Engineer: The target is the biotin carboxyl carrier protein subunit of acetyl-CoA carboxylase, from Bacteroidota.

Target sequence: MDQLIKAMGYADKKIQAFKELKAPMPGLILEIQVSEGQDIEEGDTLLILEAMKMENVIKAPGSGKVKRILLEKGAKVDKNEVIIEMA

Starting nanobody, numbered sequentially: EVQLVESGGGLVQAGGSLRLSCAASGSISSIKRMGWYRQAPGKQRVVVASIDDGGRIIYSNSVKGRFTISRDNAKNTVYLQMNSLKPEDTAVYYCWLADDDYDDYWGQGTQVTVSS

This is the structural model for those sequences.
């Protein structure tokens, strides 16, 4: 477990760790490109979200290991809804 | 240490119902999310339902409309009411809990078997 999330979670220029991938906008999940247990790095594609009739590629804002995927292809999401939890 | 204890599993005929319970005990900080996985024989486990500290509920498409998750915060207990059960719902059901520090806790699992 990356224990740096406490004090370092406030400024993106200081750390790249993240604990949750949240939907940046309302939409429909078209595809999830990662699996539980997968190691990911900043910039890796995590999912594709349809919003405003366009496909939006959602990329990892930092590195980590996927712990849990809460939603699946076909799910509708609201802004800030948690889709993926990181270890 | 946090312990999760599942109960309520068993054998039921197709079309029937079961209610699963999962009680959390021990040194529990604030609970961020609780939920249920299931793992069918020879398959990967999948999240079937979850509920977070704001009351946001998520169901997998395969159980939506048939299963209902609920939570009793005073007892740190989460429930899964399973209606209209199908043979495809046969699996070991695991309770899980994530606390505010994103530490994960798991139960031992409870078997649900749905016969036709």
């Amino acid at each position: 477990m990356d224990q740096l999330i406490k004090a370092m979670g406030y400024a993106d220029k200081k750390i790249q760790a993240f604990k949750e991938l949240k939907a940046p906008m309302p939409g429909l999940i078209l595809e999830i490109q990662v699996s539980e247990g997968q190691d990911i790095e900043e910039g890796d594609t995590l999912l594709i979200l349809e919003a405003m009739k366009m496909e939006n590629v959602i990329k990892a804002p930092g590195s980590g290991k996927v712990k849990r995927i809460l939603l699946e292809k076909g799910a509708k999401v609201d802004k800030n809804e948690v889709i993926i939890e990181m270890a | 240490e946090v312990q999760l204890v599942e109960s309520g599993g068993g054998l039921v005929q197709a079309g029937g119902s079961l209610r699963l319970s999962c009680a959390a005990s021990g040194s529990i900080s604030s609970i961020k999310r609780m939920g249920w996985y299931r793992q069918a024989p020879g398959k990967q486990r999948v999240v079937v339902a979850s509920i977070d500290d704001g009351g946001r509920i998520i169901y997998s498409n395969s159980v939506k409309g048939r299963f209902t998750i609920s939570r009793d915060n005073a007892k740190n207990t989460v429930y899964l009411q399973m209606n209209s059960l199908k043979p495809e719902d046969t699996a070991v059901y695991y309770c899980w809990l994530a606390d505010d520090d994103y530490d994960d806790y798991w139960g031992q699992g409870t078997q649900v078997t749905v016969s036709s």

Analyst: All structures and binding outcomes here are computed predictions, not measurements.

Engineer: What does Ser50Pro + Arg56Asn + Ile58Gln + Ala98Thr do to the nanobody?

Analyst: It is predicted to improve binding and becomes the best design so far. The start has no reliable pose, but this candidate does. In CDR2, Pro50 rests on target Leu70, while Gln58 packs against target Leu71 and Glu81 and hydrogen-bonds to Glu81 and the Val82 backbone. Asn56 makes no lasting contact. In CDR3, Thr98 hydrogen-bonds to target Arg68. No single edit can take the credit.

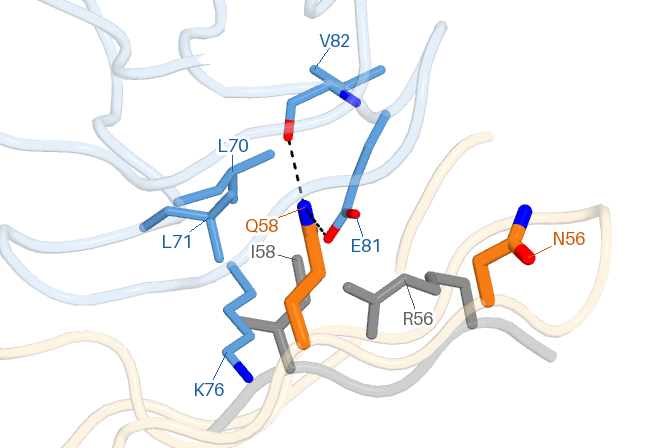
Ile58Gln and Arg56Asn near target Leu70, Leu71, Glu81 and Val82, with old side chains gray, new ones orange and target residues blue. Dashes in these pictures mark polar contacts in a single prediction; some don't hold up in repeat predictions, and the text doesn't count them.

Engineer: From there, what about Gln58Ile + Thr98Leu + Asp101Tyr + Tyr102Trp?

Analyst: That is a much poorer predicted binder, with no dependable pose. Isoleucine and leucine cannot make the side-chain hydrogen bonds of Gln58 and Thr98. In CDR3, Asp101 has no steady contact to lose, but Tyr102 lies against target Lys19 and Glu20, where tryptophan may fit differently.

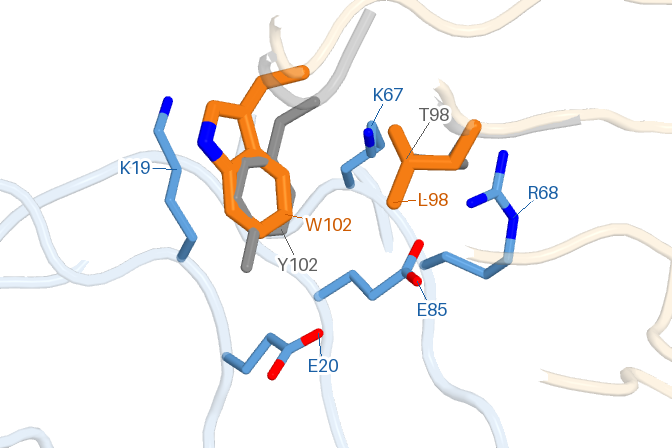
Tyr102Trp and Thr98Leu overlaid on the earlier pose, near target Lys19, Glu20 and Arg68.

Engineer: And Arg33Met + Tyr102Lys?

Analyst: It is predicted to impair binding severely, and the pose becomes uncertain. The binder's Arg33, in CDR1, forms salt bridges with target Glu20 and Glu85 and packs on Leu70 and Val82. Methionine keeps a long chain but lacks the charge, while lysine at 102 gives up the ring.

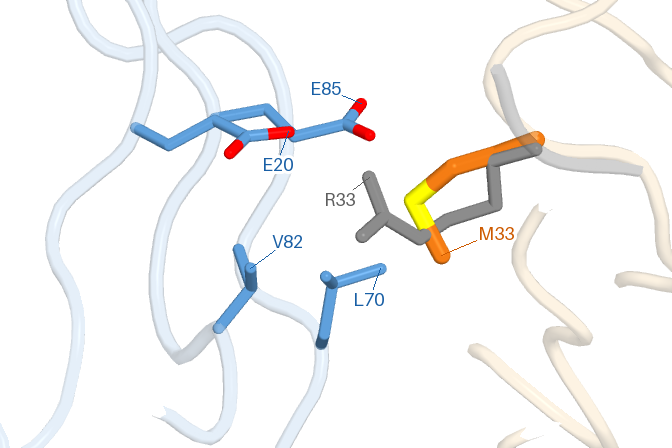
Arg33Met overlaid on the earlier pose, among target Glu20, Leu70, Val82 and Glu85.

Engineer: How does Pro50Asp + Trp96Thr + Tyr102Gln + Asp104His fare?

Analyst: Far worse as a predicted binder, with no clear placement. It puts a charge where Pro50 meets target Leu70 and removes the rings of Tyr102 and of CDR3's Trp96, which packs on target Arg68. It also replaces Asp104, the CDR3 acid paired with target Lys67 and Arg68. Any of these could contribute.

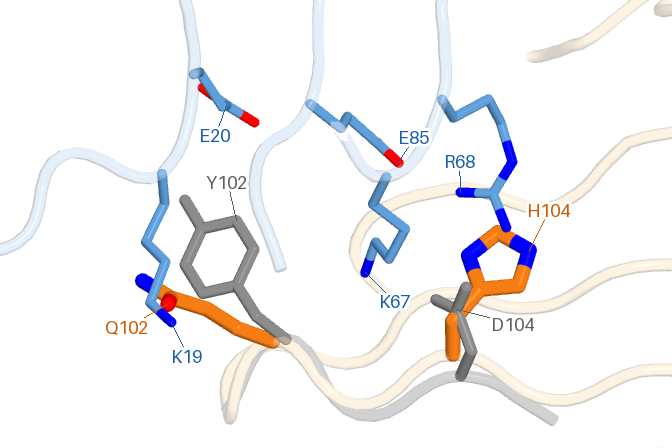
Tyr102Gln and Asp104His overlaid on the earlier pose, near target Lys19, Glu20, Lys67 and Arg68.

Engineer: What about Asp104Asn alone?

Analyst: This edit is predicted to impair binding sharply, leaving no reliable pose. Asparagine is nearly the same size and can still hydrogen-bond, but it cannot form salt bridges with target Lys67 and Arg68. That suggests the negative charge itself matters.

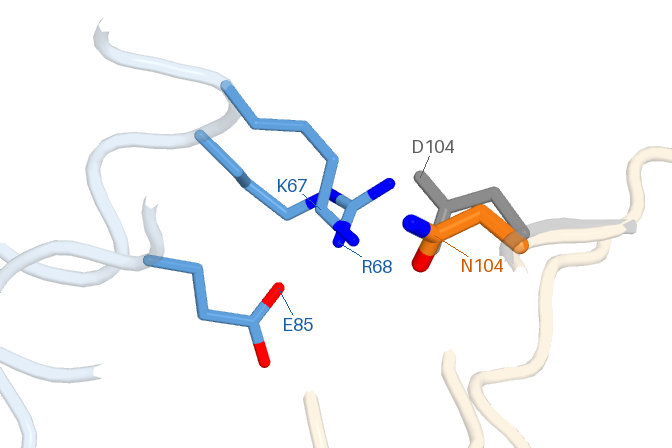
Asp104Asn overlaid on the earlier pose, beside target Lys67, Arg68 and Glu85.

Engineer: And Gln58Arg + Trp96Glu?

Analyst: The pair makes a poorer predicted binder. Arginine might in principle pair with target Glu81, and glutamate with target Arg68, but no convincing pose emerges. Opposite charges apparently do not make up for Gln58's hydrogen bonds and Trp96's packing together.

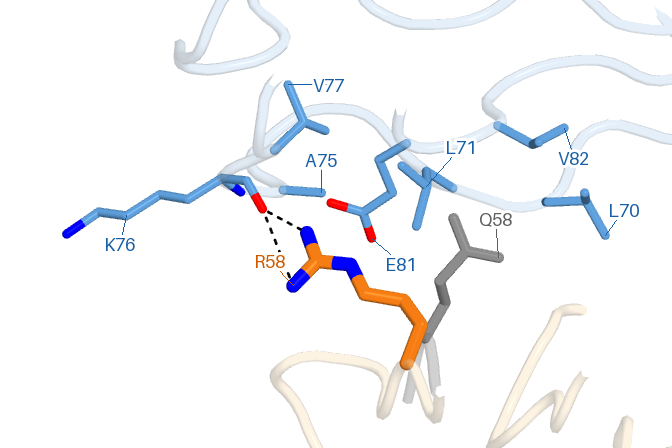
Gln58Arg near target Leu70, Leu71, Glu81 and Val82.

Engineer: What happens with Pro50Ser + Thr98Tyr?

Analyst: It is predicted to impair binding greatly, and the placement is again uncertain. Serine offers target Leu70 less nonpolar surface than proline does. Tyrosine keeps a hydroxyl, but much farther out than the one Thr98 presents to target Arg68.

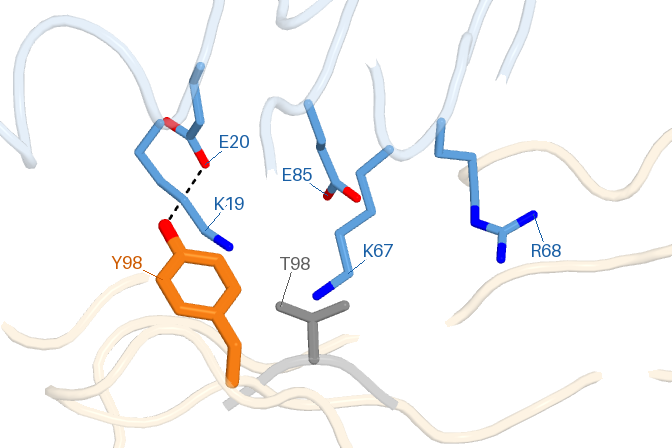
Thr98Tyr near target Lys19, Glu20, Lys67, Arg68 and Glu85.

Engineer: How about Arg33Glu + Gln58Pro + Thr98Asp + Tyr102Phe?

Analyst: This candidate is a far poorer predicted binder and has no settled pose. Glu33 would face target Glu20 and Glu85, probably turning attraction into repulsion. Proline also removes Gln58's hydrogen-bonding amide, so the effects of Asp98 and Phe102 cannot be read separately.

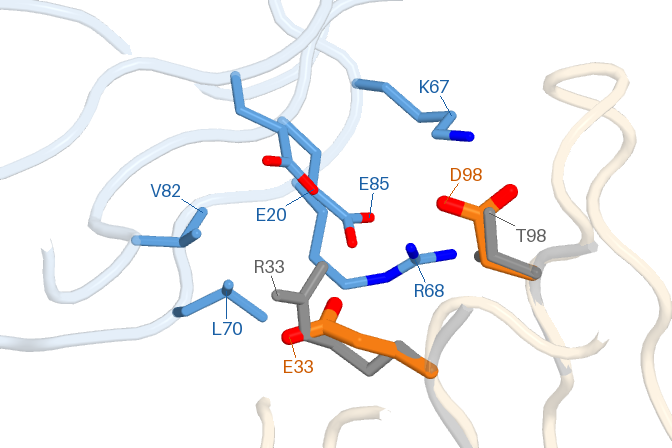
Arg33Glu and Thr98Asp overlaid on the earlier pose, near target Glu20, Arg68 and Glu85.

Engineer: And Tyr102Gln by itself?

Analyst: It is predicted to impair binding, with no trustworthy pose. Tyr102 hydrogen-bonds to target Lys67 through its backbone, which glutamine could also do. The likelier loss is the ring's packing against target Lys19 and Glu20.

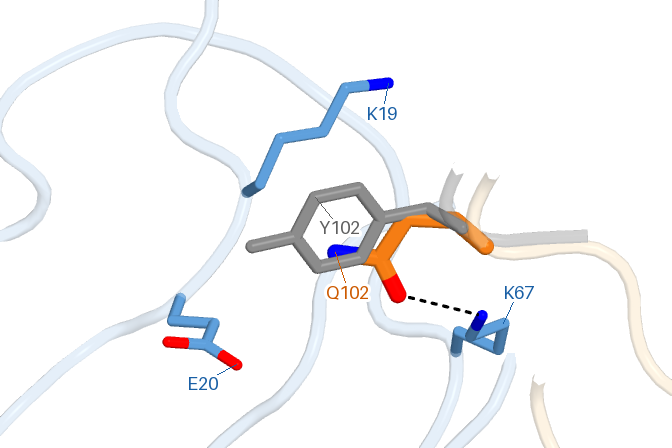
Tyr102Gln beside target Lys19, Glu20 and Lys67.

Engineer: What of Asp52Asn + Gln58Ile + Thr98Tyr + Asp104Glu?

Analyst: A much poorer predicted binder results, without a clear pose. Asp52 in CDR2 has no steady target contact, and Glu104 keeps the charge, though on a longer chain. Gln58's amide and Thr98's short hydroxyl go too, so this does not show whether glutamate could serve at 104.

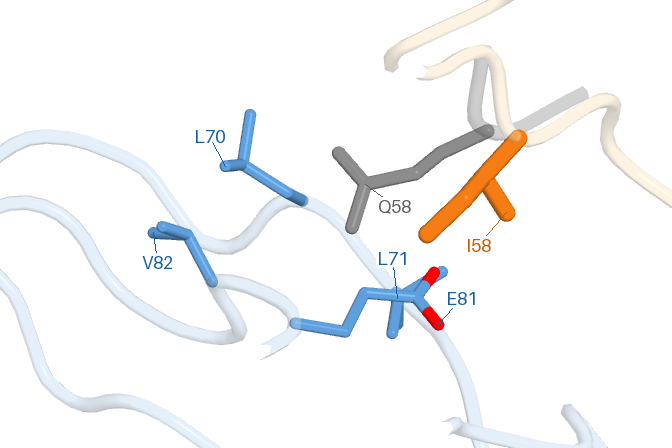
Gln58Ile overlaid on the earlier pose, near target Leu70, Leu71, Glu81 and Val82.

Engineer: And Trp96Tyr + Asp104Tyr?

Analyst: Together they are predicted to impair binding heavily, and no firm pose remains. Position 96 stays aromatic, but position 104 can no longer form salt bridges with target Lys67 and Arg68. Judging by Asp104Asn, that alone could be enough.

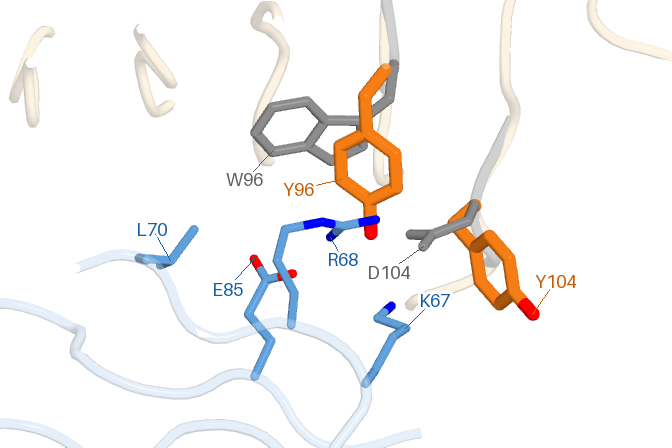
Asp104Tyr and Trp96Tyr overlaid on the earlier pose, near target Lys67, Arg68 and Leu70.

Engineer: What does Asn56Lys do?

Analyst: It is predicted to improve binding, and joins the first candidate's edits in the best design so far. Where asparagine makes no lasting contact, lysine forms salt bridges with target Asp78 and Glu81 and packs against Glu81. Its reach and charge appear to suit this acidic loop. The start's Arg56 is also positive, but other differences prevent a fair comparison.

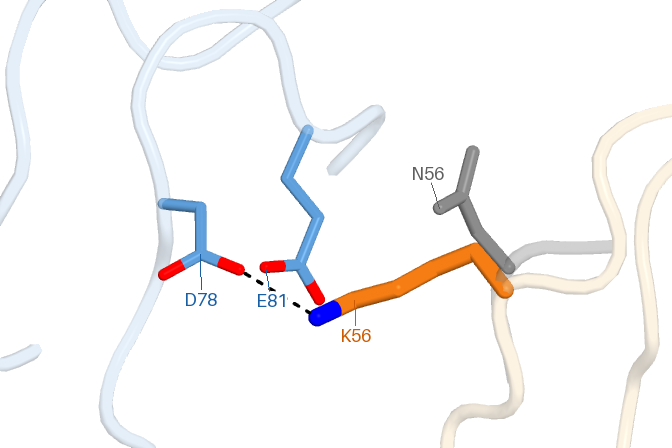
Asn56Lys beside target Asp78 and Glu81.

Engineer: On that design, what about Lys32Arg + Arg33His + Tyr102Phe + Asp104Thr?

Analyst: It is a far poorer predicted binder, lacking a reliable pose. Lys32 in CDR1 only grazes target Glu20, and phenylalanine keeps a ring at 102. The stronger suspects are mostly neutral His33 and uncharged Thr104, which give up salt bridges to target Glu20, Glu85, Lys67 and Arg68.

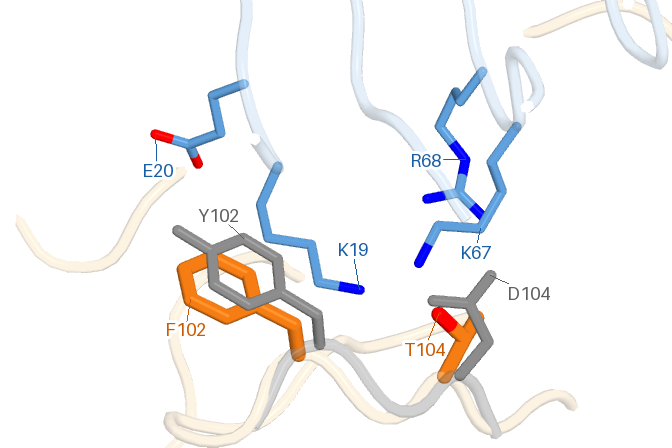
Tyr102Phe and Asp104Thr overlaid on the earlier pose, near target Lys19, Glu20, Lys67 and Arg68.

Engineer: And Pro50Ser + Thr98Tyr, now with Lys56 present?

Analyst: The pair is again predicted to impair binding, though this time a pose holds. Ser50 only brushes target Leu70, and the binder's Trp96 gains packing there. Tyr98 lies against target Glu85 in place of Thr98's hydrogen bond to Arg68, possibly a poor trade.

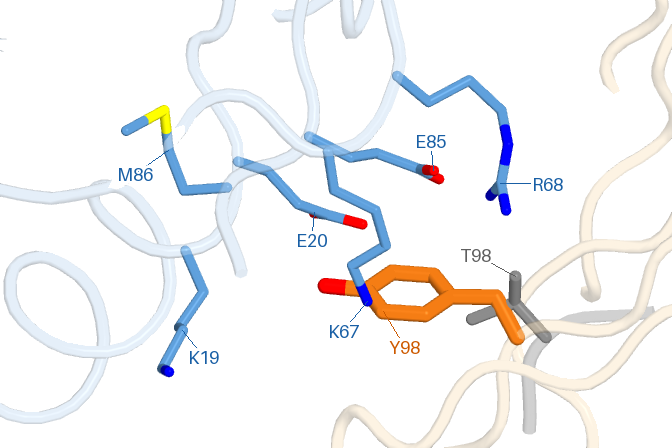
Thr98Tyr near target Glu20, Arg68, Glu85 and Met86.

Engineer: What about Arg33Ala?

Analyst: On its own it is predicted to impair binding drastically, leaving the pose unresolved. Alanine can supply neither the salt bridges to target Glu20 and Glu85 nor the same packing on Leu70 and Val82. Since the methionine, glutamate and histidine candidates also fare badly, both length and positive charge probably count.

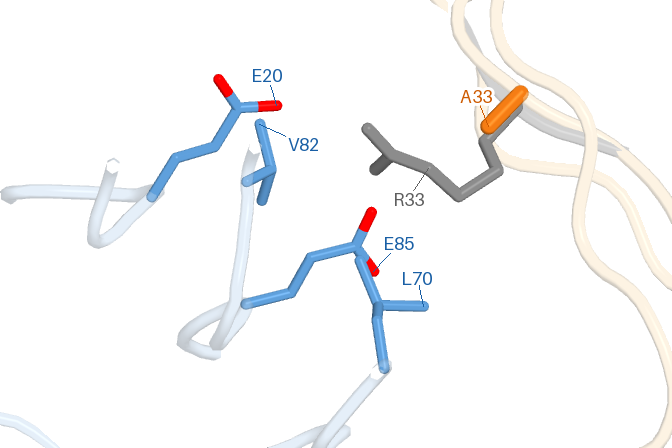
Arg33Ala overlaid on the earlier pose, among target Glu20, Leu70, Val82 and Glu85.

Engineer: And Gln58Ile + Asp104Tyr?

Analyst: That gives a much poorer predicted binder with no definite placement. It removes side-chain hydrogen bonding to target Glu81 and Val82 along with the charge facing Lys67 and Arg68. Extra hydrophobic surface seems no substitute.

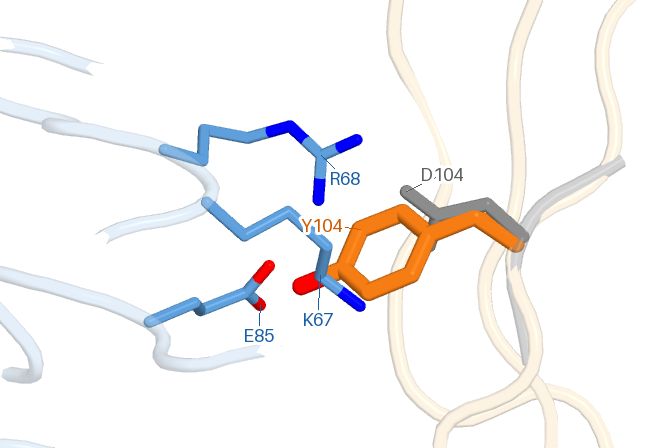
Asp104Tyr overlaid on the earlier pose, beside target Lys67, Arg68 and Glu85.

Engineer: How does Lys32Arg + Pro50Ser fare?

Analyst: It is a better predicted binder, and both edits are kept. Arg32 only grazes target Glu20, as lysine does. Ser50 gives up most of proline's contact with target Leu70, while Trp96 again gains packing there. These contacts do not clearly explain the gain. Because serine is tolerated here, Thr98Tyr becomes the likelier culprit in the earlier pairings.

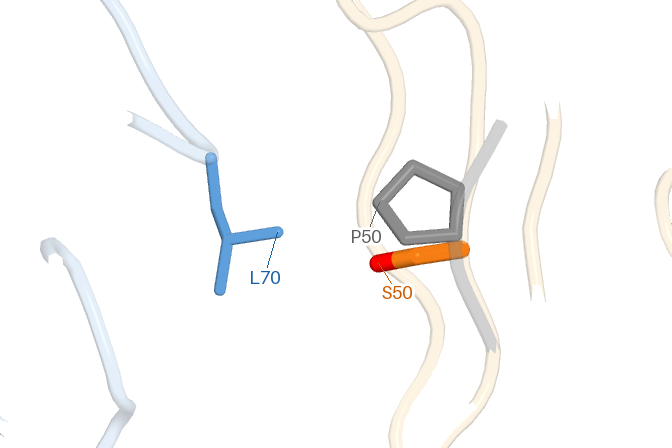
Pro50Ser beside target Leu70.

Engineer: Which design is best overall?

Analyst: That one, which differs from the start by Lys32Arg + Arg56Lys + Ile58Gln + Ala98Thr. It is a far better predicted binder than the start, although its modelled interface is only moderately confident.

Its sequence: EVQLVESGGGLVQAGGSLRLSCAASGSISSIRRMGWYRQAPGKQRVVVASIDDGGKIQYSNSVKGRFTISRDNAKNTVYLQMNSLKPEDTAVYYCWLTDDDYDDYWGQGTQVTVSS

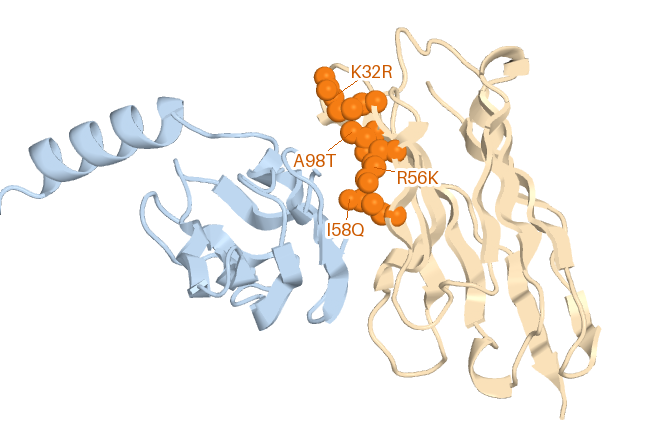
The final complex, with the target pale blue, the binder pale orange and side chains that differ from the start as orange spheres.

Engineer: So what does this target want from a binder?

Analyst: The predictions favor charges matched to each patch. Single edits support an acid at binder position 104 for target Lys67 and Arg68, lysine at 56 for Asp78 and Glu81, and arginine at 33, which in the final model pairs with Glu85 and packs on Leu70. They also support tyrosine at 102 against Lys19 and Glu20.

On evidence from combined edits only, the predictions favor glutamine at 58 for target Glu81 and the Val82 backbone, a short hydroxyl at 98 for Arg68, and tryptophan at 96 against Arg68 and Leu70. The binder's framework also takes part, though no edit tests it: Tyr37 and Arg45 engage target Glu36, Tyr37 and Val47 meet Arg68, and Asn61 hydrogen-bonds to Glu72 and the Lys73 backbone.

The predictions weigh against neutralizing 33 or 104 and losing the ring at 102, and less certainly against hydrophobic or bulky replacements at 58 and 98.